# Side-chain swaps in a nanobody against a bacterial DUF2190 protein

The starting design is a nanobody that lies across strands and loops of a bacterial DUF2190 domain-containing protein. The structures and effects described here come from prediction rather than measurement, and may not reflect real binding.

Target: MVTESGLKLRTKLESAKTLKATTGTSETLSAGGMTVVGDTLGVVVEDAGTSSDFVLVYEAEKIVVPKATGTGRNLAAGSSVYYDATAQKVTDVATGNAKCGKALEAAGENDDEVLVDLIVLS

Starting nanobody: DVQLQASGGGSVQAGGSLRLSCVASQNLSDSYSMGWYRQVPGSQRERVALIFYELTLYAGSVEGRFTISRDNAKNSIYLQMNNLKPEDSAVYYCRAQRGGSYWGQGTQVTVSS

Computed backbone of the complex, before any changes:
Amino acid sequence: MVTESGLKLRTKLESAKTLKATTGTSETLSAGGMTVVGDTLGVVVEDAGTSSDFVLVYEAEKIVVPKATGTGRNLAAGSSVYYDATAQKVTDVATGNAKCGKALEAAGENDDEVLVDLIVLS
Amino acid sequence: DVQLQASGGGSVQAGGSLRLSCVASQNLSDSYSMGWYRQVPGSQRERVALIFYELTLYAGSVEGRFTISRDNAKNSIYLQMNNLKPEDSAVYYCRAQRGGSYWGQGTQVTVSS
């Protein structure tokens, strides 16, 4: 049987890697958003207020992440994606941004999300 | 606007089981972090279990006894509660999160010794 999200090619329960961190005194995070903890980029699992504990998923397949929009901000399926730390979003622009995975679907310049494999390469 | 409807609460003797259900008014993808929280009078609402894609997280007090699951075809999450203890008595709320939060109404769980 193939489920909508249950077809996990490698592992289901132990494939996602997580770490715990605490937000700063002026920092808030939203579930589904991206941030960096130390040298580790990931996706936030739960809304976090200031000075609050949160969980970061830093390695995952088939995860939706925020994407930069605007003229020329297109991602082709299979292309590399890069993390813009200022915008806290993935982008097609490699210059100044660390590679963080690949796009699993095309995303146009007006799409503000994209399905990616988030890879532990940076 | 997402509406969540929780159900499945009730009274049970210690050692018993209950299954809570939470149905969303629209299709929520795996990109939503969904979970169960509980509150006893006079206390803050505490996280019991979360599911985000295939990742599940549990409070230490329920680890090994409770299981969260998601059925996207039914727009639902569940909480299977086994080996219930009196301290599990609380109002249980479901929540969906993605850049904002939606809460269901509570369902009462009462565990008698």

Numbering runs sequentially along each chain, not by an antibody scheme. In CDR2, the binder's Phe52 rests on a hydrophobic patch formed by the target's Val43, Val45, Val57 and Ile63. The binder's Arg47 and Arg95 form salt bridges with target Glu46, while CDR3 reaches target Ala31, Asp47 and Glu113. Each variant is compared with the parent sequence, meaning the best design so far.

## S31I/R98Y

The binder's Ser31 rests against target Val64, and its Arg98 pairs with target Glu113. With S31I/R98Y, predicted binding stays about level, and the parent is kept. Ile31 still meets Val64, and Tyr98 hydrogen-bonds to Glu113. Both partners stay engaged, which may explain the result, although opposing effects could also cancel.

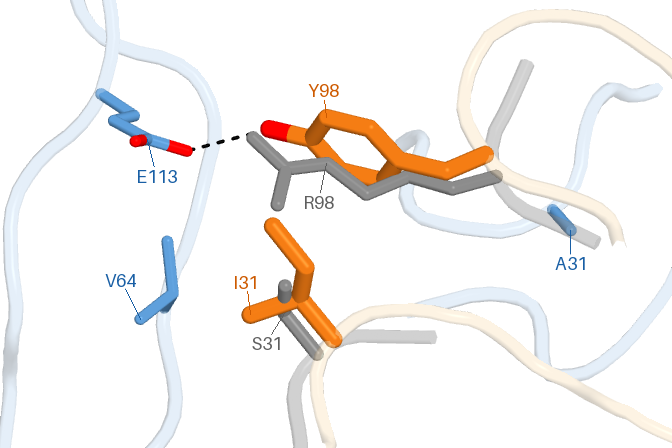
S31I/R98Y beside target Ala31, Val64 and Glu113, with old side chains gray, new ones orange and target residues blue. Throughout, dashed lines are the polar contacts of just the one model drawn; only those that persist from model to model count as bonds in the text.

## E54V/Q97G

The binder's Glu54 only grazes target Lys8, Lys12 and Leu13. Its Gln97 lies against target Ala31 and Glu46 and hydrogen-bonds to the Asp47 backbone. This variant is expected to bind far less tightly than the parent, and it has no reliable placement. Glycine removes a well-connected side chain and loosens CDR3, a plausible cause, but Val54 may contribute.

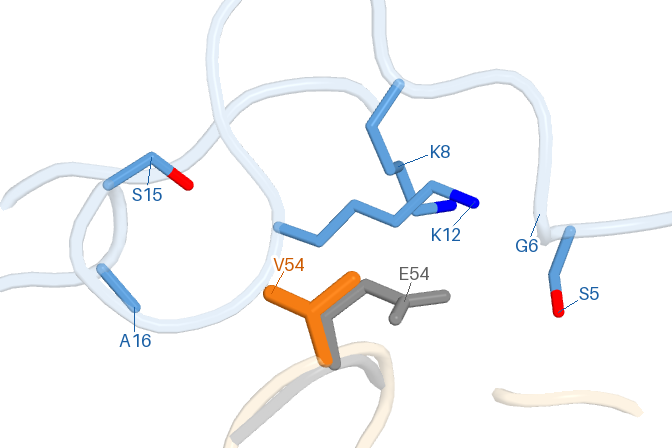
E54V, laid onto the earlier design's pose, near target Lys8 and Lys12.

## D30G/L50I

The binder's Asp30 has no consistent partner, while its Leu50 leans on target Glu46. In the model, the D30G/L50I variant associates less readily than the parent. Its orientation is uncertain, so contacts cannot explain the loss. Branching nearer the backbone at 50 or extra flexibility in CDR1 could be responsible.

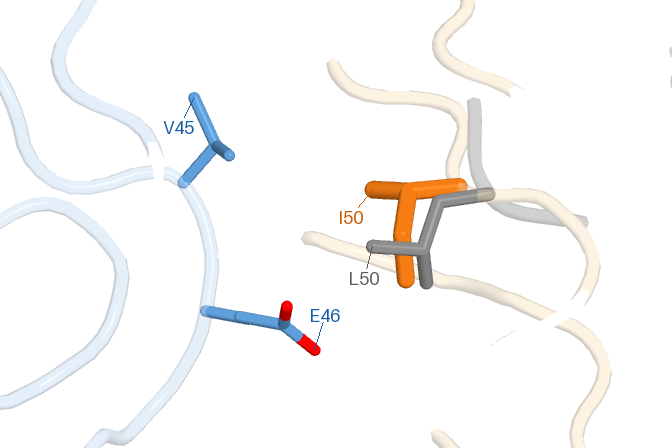
L50I beside target Val45 and Glu46.

## L50H/E54Q

These swaps replace the binder's Leu50, against target Glu46, and Glu54, at the edge of target Lys8, Lys12 and Leu13. It would seem that they leave predicted affinity much lower. No convincing complex emerges. A polar ring may fit poorly where leucine sat, though the lost charge at 54 cannot be excluded.

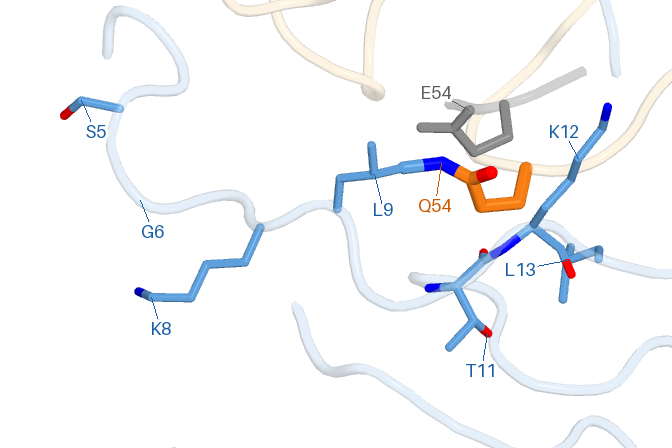
E54Q near target Lys8, Lys12 and Leu13.

## S31R

The binder's Ser31 contacts target Val64. With S31R, computed binding goes up, and this variant becomes the parent sequence. The nanobody shifts, and Arg31 keeps the Val64 contact while forming a salt bridge with target Glu113. Arginine probably suits the spot because its aliphatic stem can cover the valine while its charged tip reaches the carboxylate.

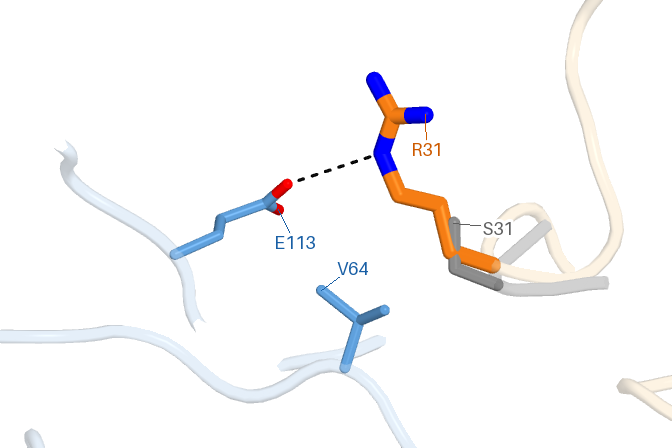
S31R with target Val64 and Glu113.

## L55F/R98L

In the new parent, the binder's Leu55 touches target Leu13 and Thr18, and Arg98 still pairs with target Glu113. The L55F/R98L variant is predicted to bind far less tightly, and cannot be placed with confidence. Leucine offers Glu113 neither a charge nor a hydrogen bond, and phenylalanine may crowd position 55. Either could account for the drop.

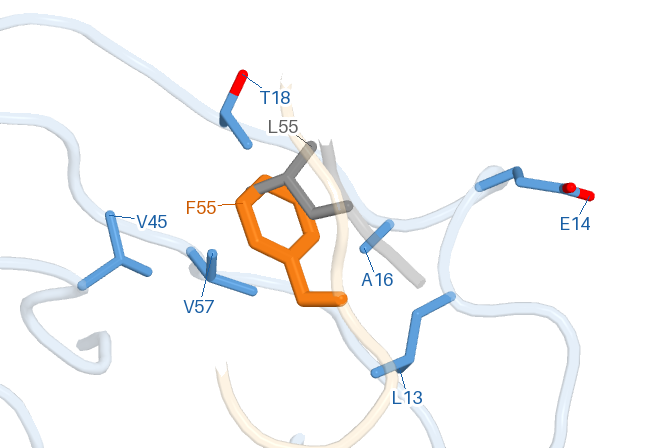
L55F among target Leu13, Ala16, Thr18 and Val57.

## Y53S/L55Y

The binder's Tyr53 lies on target Ile63 and hydrogen-bonds to the Val64 backbone, and its Leu55 meets target Leu13 and Thr18. The modelled variant associates less readily than the parent. Ser53 keeps the tyrosine's partners, but Tyr55 moves to target Ala16 and Val57 and the pose changes.

The binder's Arg31 leaves Val64 and settles against Glu113, Phe52 picks up target Gly32, and Arg95 switches from Asp47, its partner in the parent, to Glu46. Binder Gly99 also loses its backbone hydrogen bond to target Ala31. The rearrangement apparently costs more than it returns, though neither swap can be singled out.

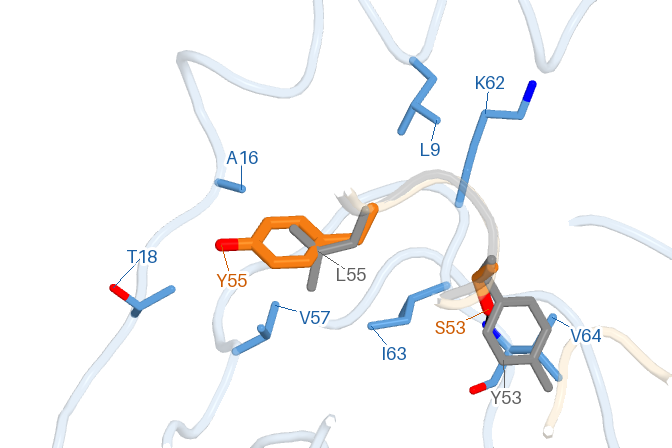
Y53S/L55Y near target Ala16, Val57, Ile63 and Val64, with the old binder laid onto the new pose.

## E54Y

The binder's Glu54 now lies against target Lys12, close to the like charge of target Glu14. It would seem that E54Y lowers predicted affinity. Tyr54 only brushes target Thr11 and Leu13. Any relief of repulsion is probably outweighed by losing the lysine contact, and the ring finds little to replace it.

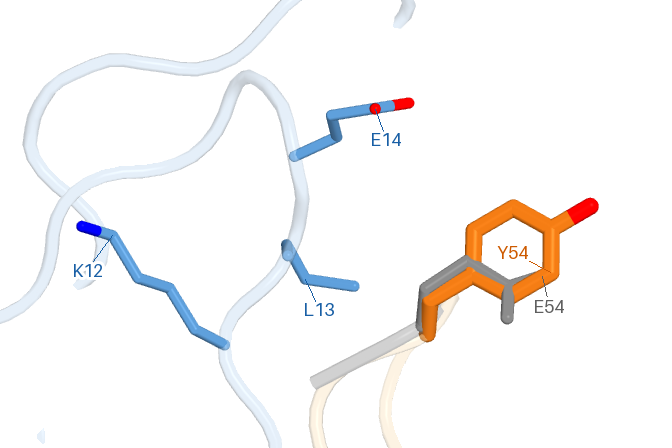
E54Y near target Lys12, Leu13 and Glu14.

## R31S/S33A

The binder's Arg31 engages target Val64 and Glu113, and its Ser33 hydrogen-bonds to the backbone of target Val45. With R31S/S33A, predicted binding falls sharply, and no dependable pose is found. This sequence is simply the starting design with Ala33. Since the start does dock with Ser31, the missing hydroxyl at 33 probably matters in addition to the lost salt bridge.

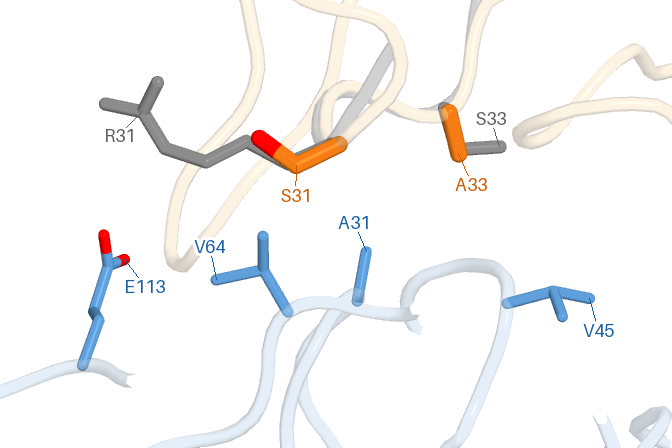
R31S/S33A with target Val45, Val64 and Glu113.

## R31L/Q97E

Here the swaps replace the binder's Arg31, on target Val64 and Glu113, and Gln97, on target Ala31, Glu46 and Asp47. The variant is expected to bind much more weakly than the parent. Its position on the target is unresolved. Removing a positive charge and adding a negative one both seem ill suited to these acidic neighbors, but their shares cannot be separated here.

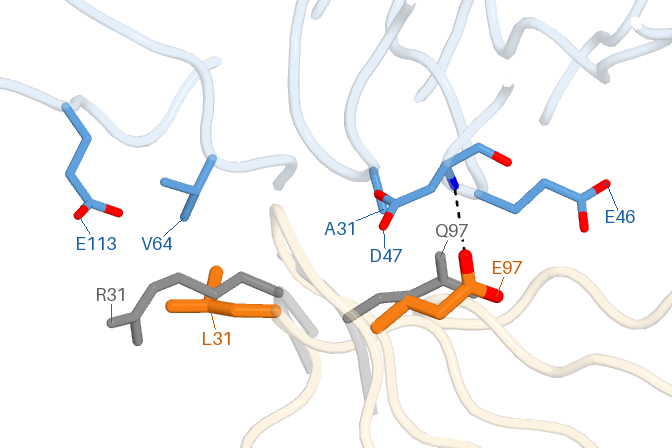
R31L/Q97E with target Glu46, Asp47, Val64 and Glu113.

## F52W

The binder's Phe52 sits on target Val43, Val45 and Ile63 in the parent. In the model, the F52W variant associates about as readily, so the parent stays. The pose shifts, Trp52 also reaches target Val57, and binder Ser101 gains a hydrogen bond to target Asp47. The patch appears to have room for the larger ring, although the added contacts bring no clear benefit.

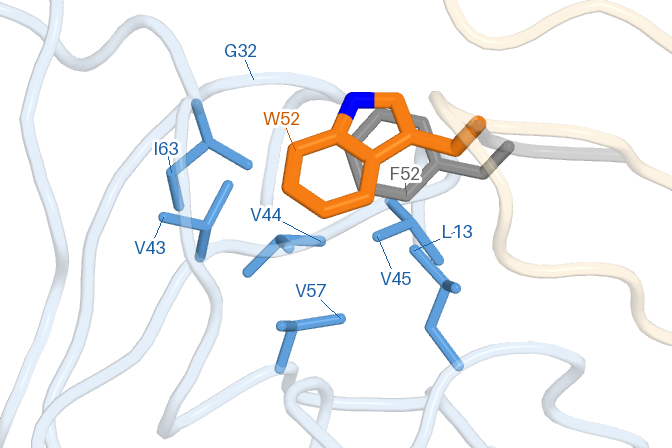
F52W against target Val43, Val45, Val57 and Ile63.

## R98K

The binder's Arg98 forms a salt bridge with target Glu113. It would seem that R98K leaves computed affinity far lower. Lys98 keeps the bridge while the nanobody shifts, so the contacts do not explain the loss. Because tyrosine was tolerated here alongside Ile31, a flat hydrogen-bonding group may matter more than charge alone.

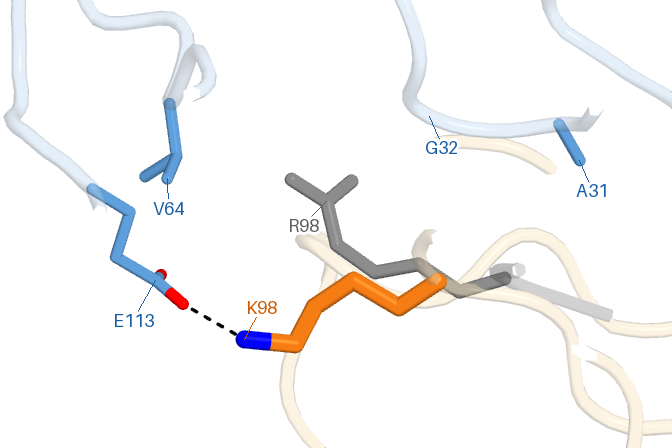
R98K near target Ala31, Val64 and Glu113.

## F52W/G99F

The binder's Phe52 covers target Val43, Val45 and Ile63, and its Gly99 makes a backbone hydrogen bond with target Ala31. With F52W/G99F, predicted binding rises greatly, and both swaps pass into the parent sequence. The pose adjusts and Trp52 again adds Val57. Phe99 keeps the backbone bond and lays its ring over target Gly32 and Gly33.

Glycines leave the backbone exposed, offering a flat surface for an aromatic ring. As F52W alone changed little, the gain probably comes from Phe99, though it may depend on having Trp52 too.

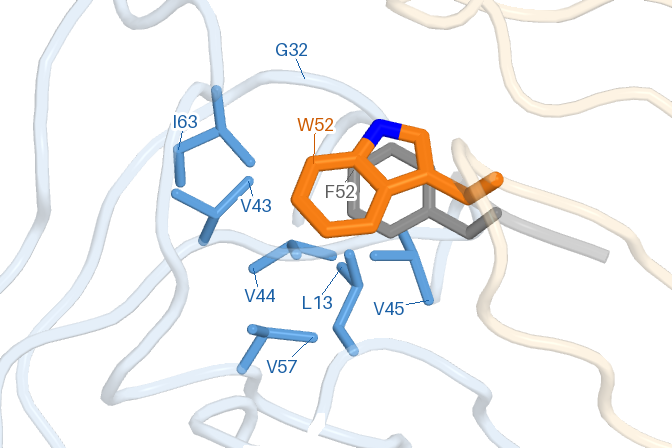
F52W in the double variant, with target Val43, Val45, Val57 and Ile63.

## Q97E

The binder's Gln97 contacts target Ala31 and Glu46 and hydrogen-bonds to the Asp47 backbone. Taken alone, Q97E is predicted to make binding far weaker than in the parent. Glu97 retains the Glu46 contact and the hydrogen bond, but loses Ala31 and brings a negative charge close to Asp47. The shape hardly changes, so repulsion is the likely cause, and it may also have contributed in R31L/Q97E.

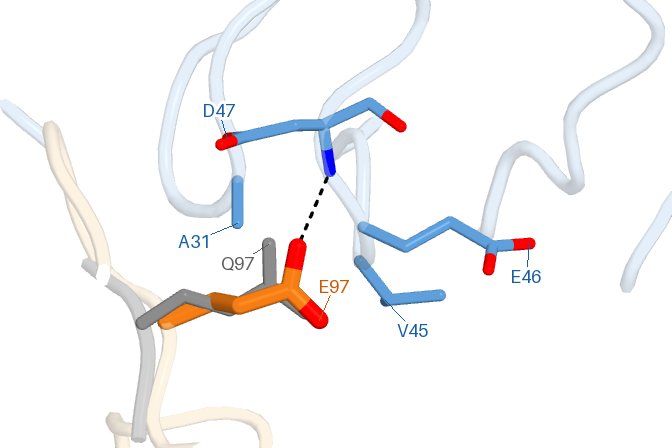
Q97E beside target Ala31, Glu46 and Asp47.

## W52L

The binder's Trp52 spans target Val43, Val45, Val57 and Ile63. The modelled W52L variant associates much less readily than the parent. Leu52 reaches only Val45. Hydrophobicity alone seems insufficient, since this patch appears to need the breadth that phenylalanine or tryptophan supplies.

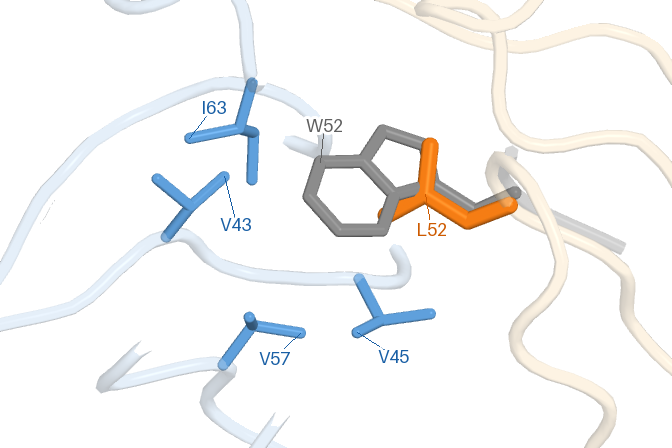
W52L with target Val43, Val45, Val57 and Ile63.

## L57F/Q97H

The binder's Leu57 touches target Leu9 and Val55, and its Gln97 meets target Ala31 and Glu46 while bonding to the Asp47 backbone. It would seem that L57F/Q97H leaves predicted affinity much lower. Phe57 adds target Leu7, Lys8 and Val45, and binder Leu55 gains target Leu13. His97 stays among the same neighbors but loses the hydrogen bond. That loss may outweigh the extra packing, or the larger ring at 57 may itself fit poorly.

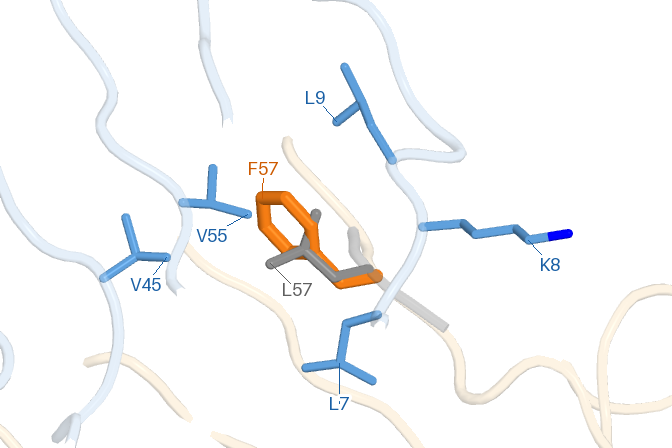
L57F among target Leu7, Lys8, Leu9, Val45 and Val55.

## What this target wants from a binder

The best design overall is S31R/F52W/G99F, which has a confidently modelled interface and is predicted to bind far better than the start.

Final nanobody: DVQLQASGGGSVQAGGSLRLSCVASQNLSDRYSMGWYRQVPGSQRERVALIWYELTLYAGSVEGRFTISRDNAKNSIYLQMNNLKPEDSAVYYCRAQRFGSYWGQGTQVTVSS

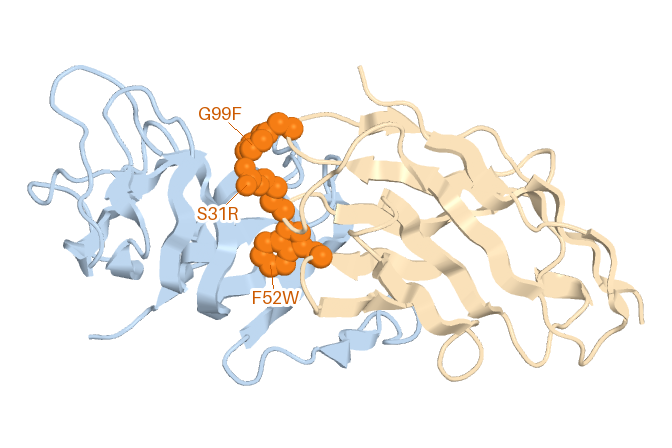
The whole final complex, with the target pale blue, the binder pale orange and side chains that differ from the start as orange spheres.

The predictions favor aromatic rings at two binder positions: Phe or Trp at 52 over the target's valine-rich patch, and Phe at 99 over target Gly32 and Gly33. For target Glu113, they favor arginine at binder positions 31 and 98. They also favor keeping the binder's Ser33 and neutral Gln97, which hydrogen-bond to the target backbone at Val45 and Asp47.

Around these, the binder's Arg47 and Arg95 pair with target Glu46 and Asp47, and the backbones of its Thr56 and Tyr58 bond to target Arg10 and Lys8, although none of these was varied. Glu54 and the leucines at 50, 55 and 57 look worth keeping, but the leucines were changed only in pairs with other swaps.

The predictions argue against a negative charge at 97, leucine at 52, tyrosine at 54 and lysine as a stand-in for Arg98. Extra contacts do not reliably help, and the favored swaps add a complementary charge or ring while preserving the backbone hydrogen bonds already in place.